# A nanobody against a Rhodobacterales transcriptional activator

The target was a transcriptional activator from Rhodobacterales, or possibly one domain of it.

Target sequence: MVNVPSVRDLLSAVAAHSDWHFAIGVRIRFANPTLLYQTYPQEWVNLYAEKAMIFVDPTVRWGLEHPGICRWSELRDMDEQGVMEKAAEYGLRYGLVVSVGEASARTLGFFCRNDRELDDAEAQFALEHVQRLHDLTDGIAKSSEAQLAELRNLGATLRH

Starting nanobody, numbered sequentially along the chain: QVQLQESGGGLVQPGGSLRLSCAASGFTMSRSNMGWVRQAPGEGREWVSAISPLFDITYYADSVKGRFTIARDNVKNTLYLLMDSLKSDDTAVYYCAREGFSWFSDDDPFDYWGQGTQVTVSS

Modelled complex:
């Protein structure tokens, strides 16, 4: 049911659109994303996991609790453990979170750059493409094991 | 070793209430997806409610939304299901379940299940 080439083309377009990093958790069931795509520096990914930062990351909380879009700068007062300050040390300074879908199966996108806040065109692009990815994966429960493996492998090409 | 022990089931009239408890040992509940699954006679298992380790966000099946409440006490390592406005369709064995947290891993979720507690709603 899921069109793997369409997902690949979408991820390629997102990666090429701006000088940004992104992470997209697709159709999150409770706390577990069905697919996870990201371009963050590996050192940050390792540190984030090692310190279990997801449990104290205000951008993740916002995305799980609200649909829509929110700039990371609007969440500064909720960042009690300094997740965003640490992320900035790895080039992830200015960002936004995008949340689409129903609460029980949200797709979250995080988009950031080091040099400036994302402009309105970047924010709109991010929202549209996270929504498109959510829509393209609506049939993921009926995907074959081979298609799921293929979808998960798309992330490996993004980490370069 | 992981163990989940449900209690609090019983016989109740339609419209009544029950509170189920699930005592957990062998792991710390705060970093796991926890939930309730039920199985009526001759039926498959149906998820009922879940609570995420991420900010304790709760989820409910449409069939129980507004009537059931899931809660977690991380100090007592105990999961609860408060069931109000019970209907005959709620008659089932209710299982406490744990699903692993896989945000950073390819590992499939795995299920640890309790023995179950019977809830019977009849007049």
């Amino acid at each position: 049911m899921v069109n793997v080439p369409s997902v690949r083309d979408l991820l390629s377009a997102v990666a090429a659109h701006s000088d940004w990093h992104f992470a997209i958790g697709v159709r999150i069931r409770f706390a577990n994303p069905t697919l996870l795509y990201q371009t963050y520096p590996q050192e940050w990914v390792n540190l984030y996991a090692e310190k279990a930062m997801i449990f104290v990351d205000p951008t993740v909380r916002w995305g799980l609790e609200h649909p829509g879009i929110c700039r990371w700068s609007e969440l500064r007062d909720m960042d009690e453990q300094g997740v965003m300050e640490k992320a900035a040390e790895y080039g992830l300074r200015y960002g936004l979170v995008v949340s689409v879908g129903e609460a029980s199966a949200r797709t979250l996108g995080f988009f950031c750059r080091n040099d400036r806040e994302l402009d309105d065109a970047e924010a709109q692009f991010a929202l549209e493409h996270v929504q498109r990815l959510h829509d393209l994966t609506d049939g993921i429960a009926k995907s074959s094991e081979a298609q799921l493996a293929e979808l998960r492998n798309l992330g490996a090409t993004l980490r370069h | 070793q992981v163990q989940l022990q449900e209690s609090g089931g019983g016989l109740v009239q339609p419209g009544g209430s029950l509170r189920l408890s699930c005592a957990a040992s062998g792991f710390t509940m705060s970093r796991s997806n926890m939930g309730w699954v039920r199985q009526a006679p001759g039926e498959g298992r149906e998820w009922v409610s879940a609570i995420s380790p991420l900010f304790d966000i709760t989820y409910y099946a449409d069939s129980v939304k507004g009537r059931f409440t899931i809660a977690r006490d991380n100090v007592k390592n105990t999961l609860y299901l408060l069931m109000d406005s019970l209907k005959s369709d709620d008659t089932a064995v209710y299982y406490c379940a744990r699903e692993g947290f896989s945000w950073f891993s390819d590992d499939d979720p795995f299920d640890y299940w309790g023995q179950g507690t019977q809830v019977t709603v009849s007049s």

Every structure and effect reported here came from a computed prediction of the interface, not from measurement.

## CDR2 beside target Phe30 and Ala31

The first candidate, Ser52Gly in the binder's CDR2 loop, underperformed the starting design in silico. Ser52 had only grazed target Phe30 and Ala31, yet with glycine the nanobody could not be placed reliably. So little contact hardly explained the loss, though glycine's extra flexibility may have loosened the loop. The starting design remained the baseline.

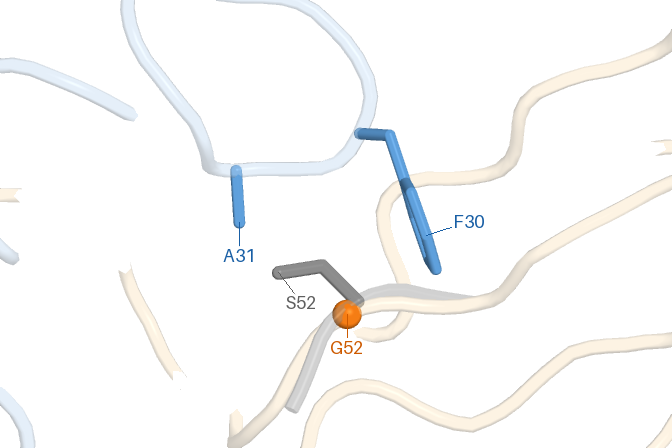
Ser52Gly beside target Phe30 and Ala31, with the old side chain in gray, the new residue in orange and target residues in blue. The close-ups each come from a single predicted structure, whose polar contacts are dashed; the text goes by what most predictions agree on, which may be fewer bonds.

Pro53Ile, one position along, came out about level with the baseline and was not kept. Proline had rested against target Ala31 and Phe55, whereas isoleucine touched only the latter. Elsewhere, binder Tyr59 reached target Ala103 and binder Asp106 formed a salt bridge with target Arg152, while binder Arg31 left target Phe55. These gains and losses may have cancelled.

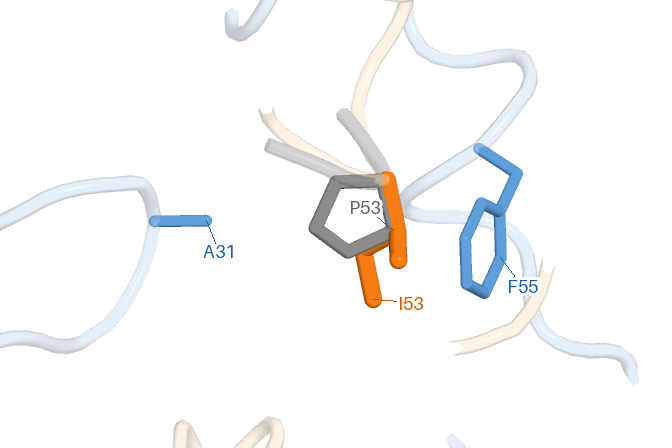
Pro53Ile with target Ala31 and Phe55.

## CDR2 and CDR3 around target Asn32 and the helical surface

With Asp56Gly + Ser102Thr + Phe104Met, the nanobody outperformed the baseline in silico, and all three substitutions were carried forward. Binder position 56, in CDR2, had no lasting target contact before or after. In CDR3, Thr102 kept serine's backbone hydrogen bond to target Asn32 but lacked the side-chain one. Phe104 had lain against target Tyr48, Ala49 and Ile54, while methionine merely brushed target Pro33. These contacts did not explain the gain, and no single substitution could be credited.

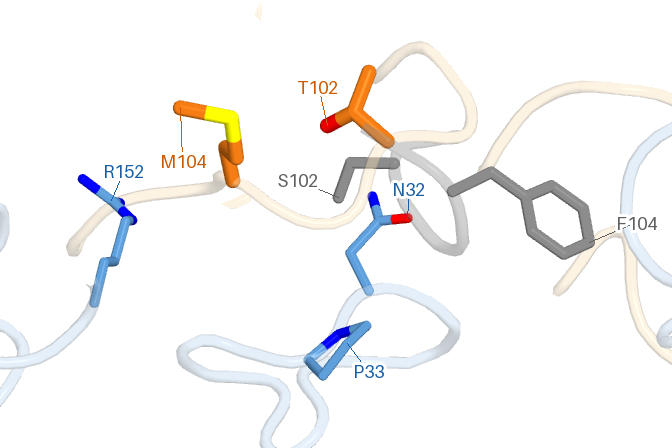
Phe104Met and Ser102Thr with target Asn32, Pro33 and Arg152, the old binder overlaid on the new pose.

Ile57Arg, in CDR2, underperformed this new baseline. Isoleucine had packed against Leu64 and Glu65 on a target helix. Arginine still touched Leu64 and hydrogen-bonded to its backbone, but gave up Glu65 and brought a positive charge close to target Arg106. Repulsion between the arginines may have outweighed the added bond.

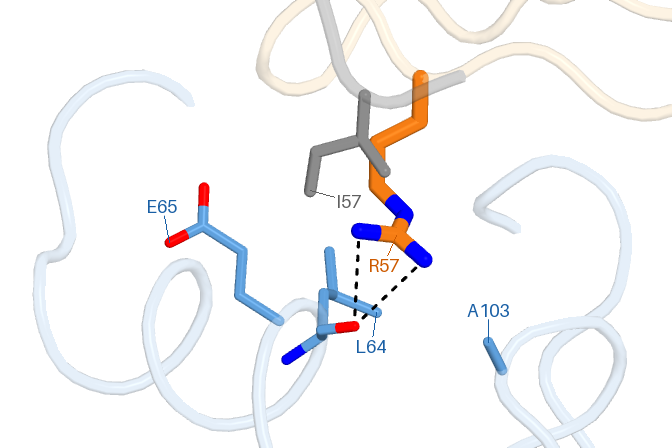
Ile57Arg with target Leu64, Glu65 and Ala103.

The pair Thr58Lys + Phe101Leu outperformed the baseline in silico and replaced it. Neither threonine nor lysine at CDR2 position 58 held a steady contact. In CDR3, Phe101 had touched target Ala31, Ile54 and Phe55, and the smaller leucine kept only Phe55, while binder Thr102 now settled against target Asn32. Less bulk may have let the loop sit better, but the two substitutions were not separated.

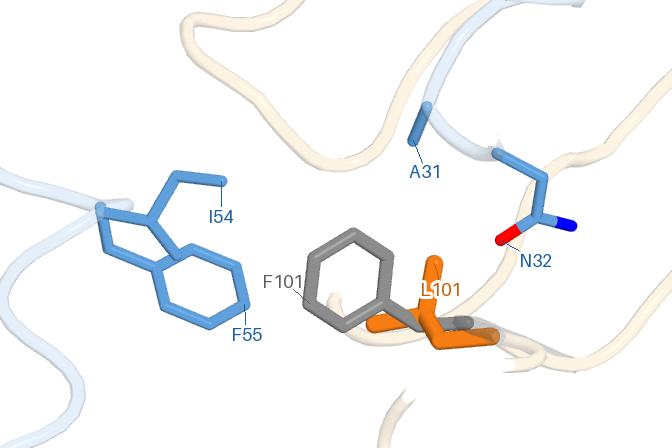
Phe101Leu with target Ala31, Asn32, Ile54 and Phe55.

Phe55Gln + Gly100His underperformed by a wide margin. The binder's own Phe55, in CDR2, had packed against target Phe55, Val60 and Arg61, and Gly100 in CDR3 had bonded through its backbone to target Asn32. Afterwards no dependable complex was predicted. Polar glutamine probably suited that largely nonpolar patch poorly, and histidine may have strained CDR3, but either could have been responsible.

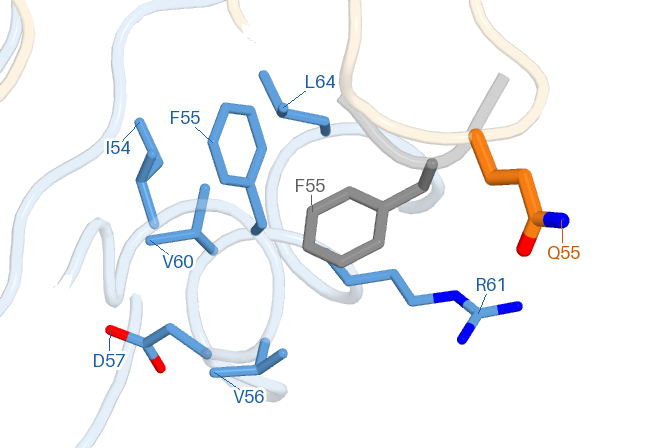
Binder Phe55Gln with target residues including Phe55, Val60, Arg61 and Leu64.

Gly100Arg, tried alone, also underperformed in silico. The backbone hydrogen bond to target Asn32 survived, and binder Asn33 even gained contact with target Phe30, so the contacts offered no explanation. Both replacements tried at binder position 100 were bulky, and both results were compatible with a loop that needed glycine's small size or backbone freedom.

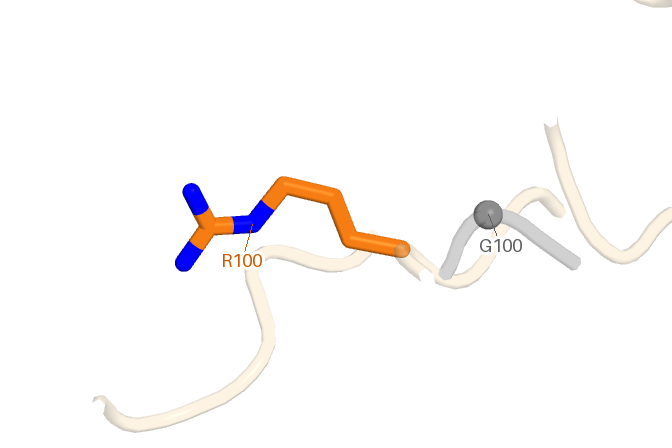
Gly100Arg, with no target residue near enough to be drawn.

## The target's Phe30 loop and the helical patch

The candidate carrying Pro53Arg + Tyr59Glu + Thr102Ile heavily underperformed the baseline. Binder Pro53 had touched target Ala31, Tyr59 in CDR2 had covered target Phe30, Ala103 and Ser104, and Thr102 had by now bonded to target Asn32 through both backbone and side chain. The variant had no trustworthy placement. It put charges at two packing positions and removed threonine's hydroxyl, any of which could have done the damage.

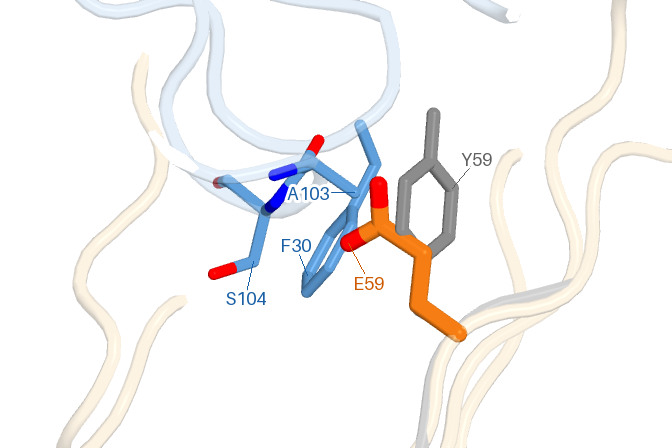
Tyr59Glu with target Phe30, Ala103 and Ser104, the variant overlaid on the earlier design's pose.

For Pro53Val + Phe55Leu + Met104Phe, the result was again a large underperformance in silico. In the baseline, Pro53 had met target Ala31, binder Phe55 had met target Phe55, Val60 and Arg61, and Met104 had lacked a stable partner. Although every replacement was hydrophobic, the predicted pose became uncertain. Isoleucine at 53 and phenylalanine at 104 had been tolerated in earlier backgrounds, which cast suspicion on Phe55Leu without isolating it.

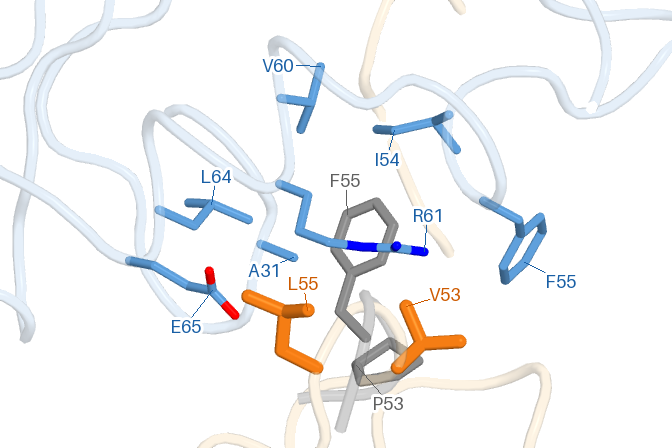
Binder Phe55Leu and Pro53Val with target residues including Ala31, Phe55, Val60 and Arg61.

Asn33Ile, in CDR1, outperformed the baseline in silico and was adopted. Asparagine had hydrogen-bonded to the backbone of target Ala31, whereas isoleucine packed against both Phe30 and Ala31. Binder Ser52 also gained a hydrogen bond to the backbone of target Phe30, binder Trp103 gained one to target Asn32, and binder Met104 reached target Phe55. A branched hydrocarbon probably matched these nonpolar loop side chains better than an amide, which must shed water to be buried.

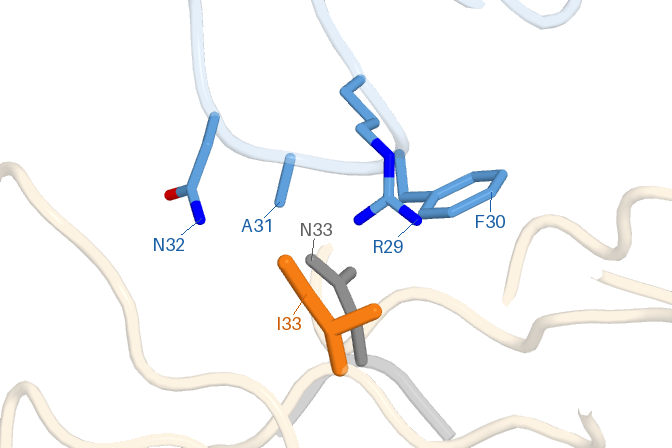
Asn33Ile with target Arg29, Phe30, Ala31 and Asn32.

## Binder positions 55 and 101 near target Phe55

Phe55Arg + Leu101Phe greatly underperformed the updated baseline. Binder Phe55 had lain against target Phe55, Val60, Arg61 and Leu64, while Leu101 had only skimmed target Ala31, Asn32 and Phe55. No reliable pose remained. Phenylalanine at 101 had been compatible with a defined interface earlier, so the likelier cause was arginine, which would bring a positive charge onto a hydrophobic patch beside target Arg61.

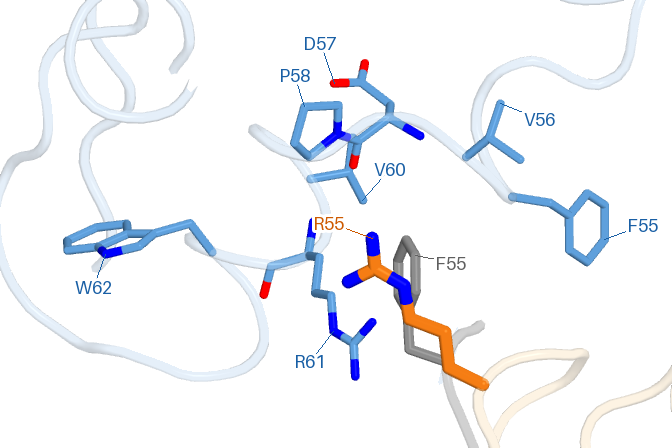
Binder Phe55Arg with target residues including Phe55, Val60 and Arg61, the variant overlaid on the earlier design's pose.

On its own, Leu101His underperformed sharply in silico. Leucine's light contacts gave way to no persistent contact for histidine, but the larger losses lay elsewhere. The salt bridge from binder Glu99 to target Arg29 disappeared, as did Gly100's bond to target Asn32 and the contact of framework Trp47 with target Ser104. Leucine may have helped hold CDR3 in shape in a way the more polar histidine could not.

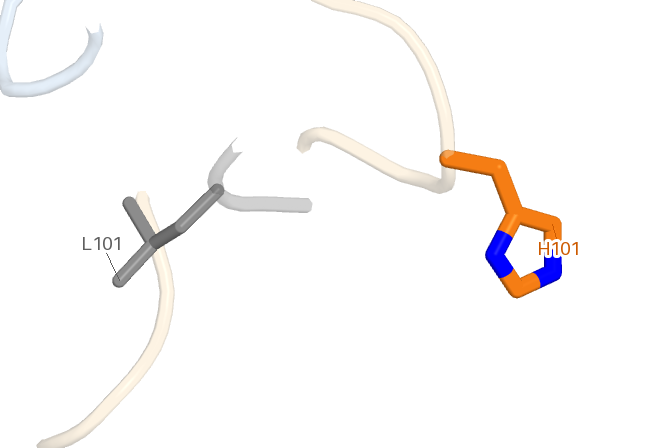
Leu101His, the old binder overlaid on the new pose, with no target residue near enough to be drawn.

Binder Phe55Tyr added just a hydroxyl and underperformed the baseline by a large margin. The ring still touched target Phe55, Val60, Arg61 and Leu64, and tyrosine gained hydrogen bonds to the backbone of target Ile54 and Asp57. Binder Leu101, Trp103 and Met104 gained packing against target Phe55, Pro33 and Ala52, respectively. However, Trp103 lost its bond to target Asn32 and its contact with target Phe55, and binder Trp47 left target Ser104. Accommodating the hydroxyl may have disturbed these neighbours, though the contacts did not fully explain so large a drop.

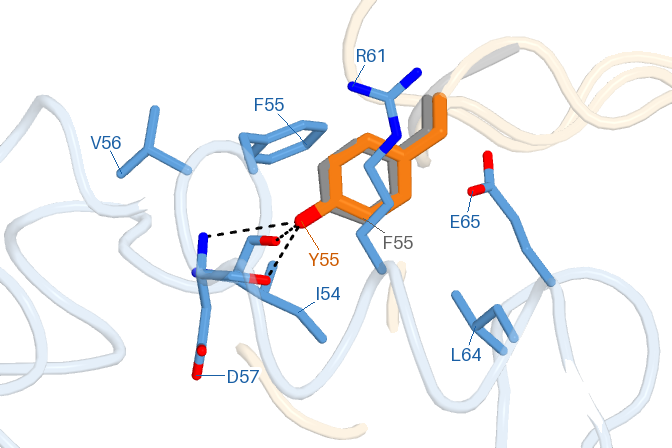
Binder Phe55Tyr with target residues including Ile54, Phe55, Asp57, Arg61 and Leu64.

## Binder position 59 against target Phe30

Tyr59Ala strongly underperformed in silico. Tyrosine had hydrogen-bonded to the backbone of target Phe30 while packing against that residue, Ala103 and Ser104. With alanine, the nanobody found no convincing position, presumably because a methyl group could supply neither the broad ring surface nor the bond.

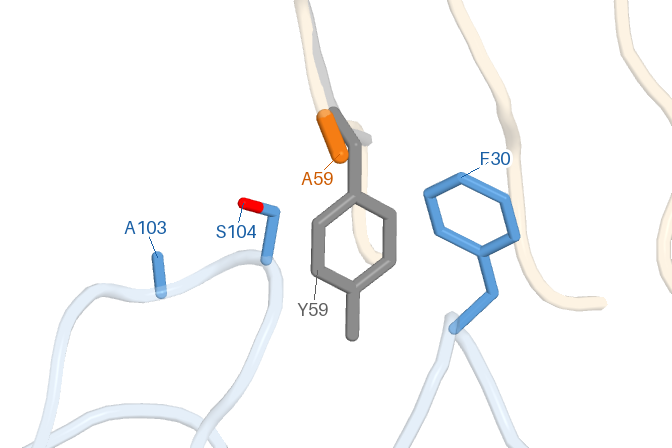
Tyr59Ala with target Phe30, Ala103 and Ser104, the variant overlaid on the earlier design's pose.

Tyr59Gly likewise underperformed the baseline by far. Glycine retained only a faint contact with target Phe30, and the nanobody shifted. Binder Ile33 moved from target Ala31 to Asn32, Pro53 moved from target Ala31 to Phe55, Ser52 pressed against target Phe30, and Trp47 lost target Ser104. Together, the two truncations suggested that Tyr59 helped fix the binder's orientation.

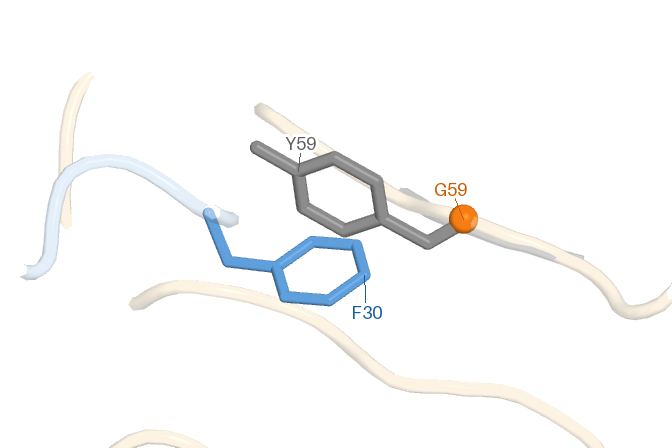
Tyr59Gly with target Phe30, the old binder overlaid on the new pose.

## The whole interface

The best design was the Asn33Ile candidate, which carried Asn33Ile + Asp56Gly + Thr58Lys + Phe101Leu + Ser102Thr + Phe104Met in all. It far outperformed the starting nanobody in silico, and its interface was predicted with confidence.

Final sequence: QVQLQESGGGLVQPGGSLRLSCAASGFTMSRSIMGWVRQAPGEGREWVSAISPLFGIKYYADSVKGRFTIARDNVKNTLYLLMDSLKSDDTAVYYCAREGLTWMSDDDPFDYWGQGTQVTVSS

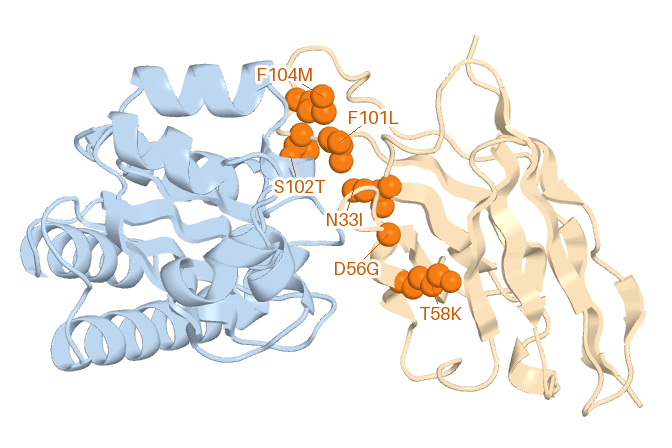
The final complex, with the target in pale blue, the binder in pale orange and side chains that differ from the start as orange spheres.

Around target Phe30 and Ala31, the predictions favored nonpolar cover from binder Ile33, Trp47, Ala50, Pro53 and Tyr59, with Ser52 and Tyr59 bonding to the target backbone. On the target's helical patch from Ile54 to Glu65, they favored the binder's hydrophobic Leu54, Ile57 and especially Phe55, joined by Trp103 and Met104. The polar contacts of CDR3 completed the interface, with binder Glu99 paired to target Arg29 and binder Gly100, Thr102 and Trp103 bonded to target Asn32.

The predictions argued against truncating binder Ser52 or Tyr59, and against arginine at 57, bulk at 100 and histidine at 101. Every candidate that replaced binder Phe55 fared far worse, although only tyrosine was tested alone. Added hydrogen bonds did not rescue substitutions at 55 or 57, and the only single substitution that helped traded a hydrogen bond at 33 for nonpolar packing.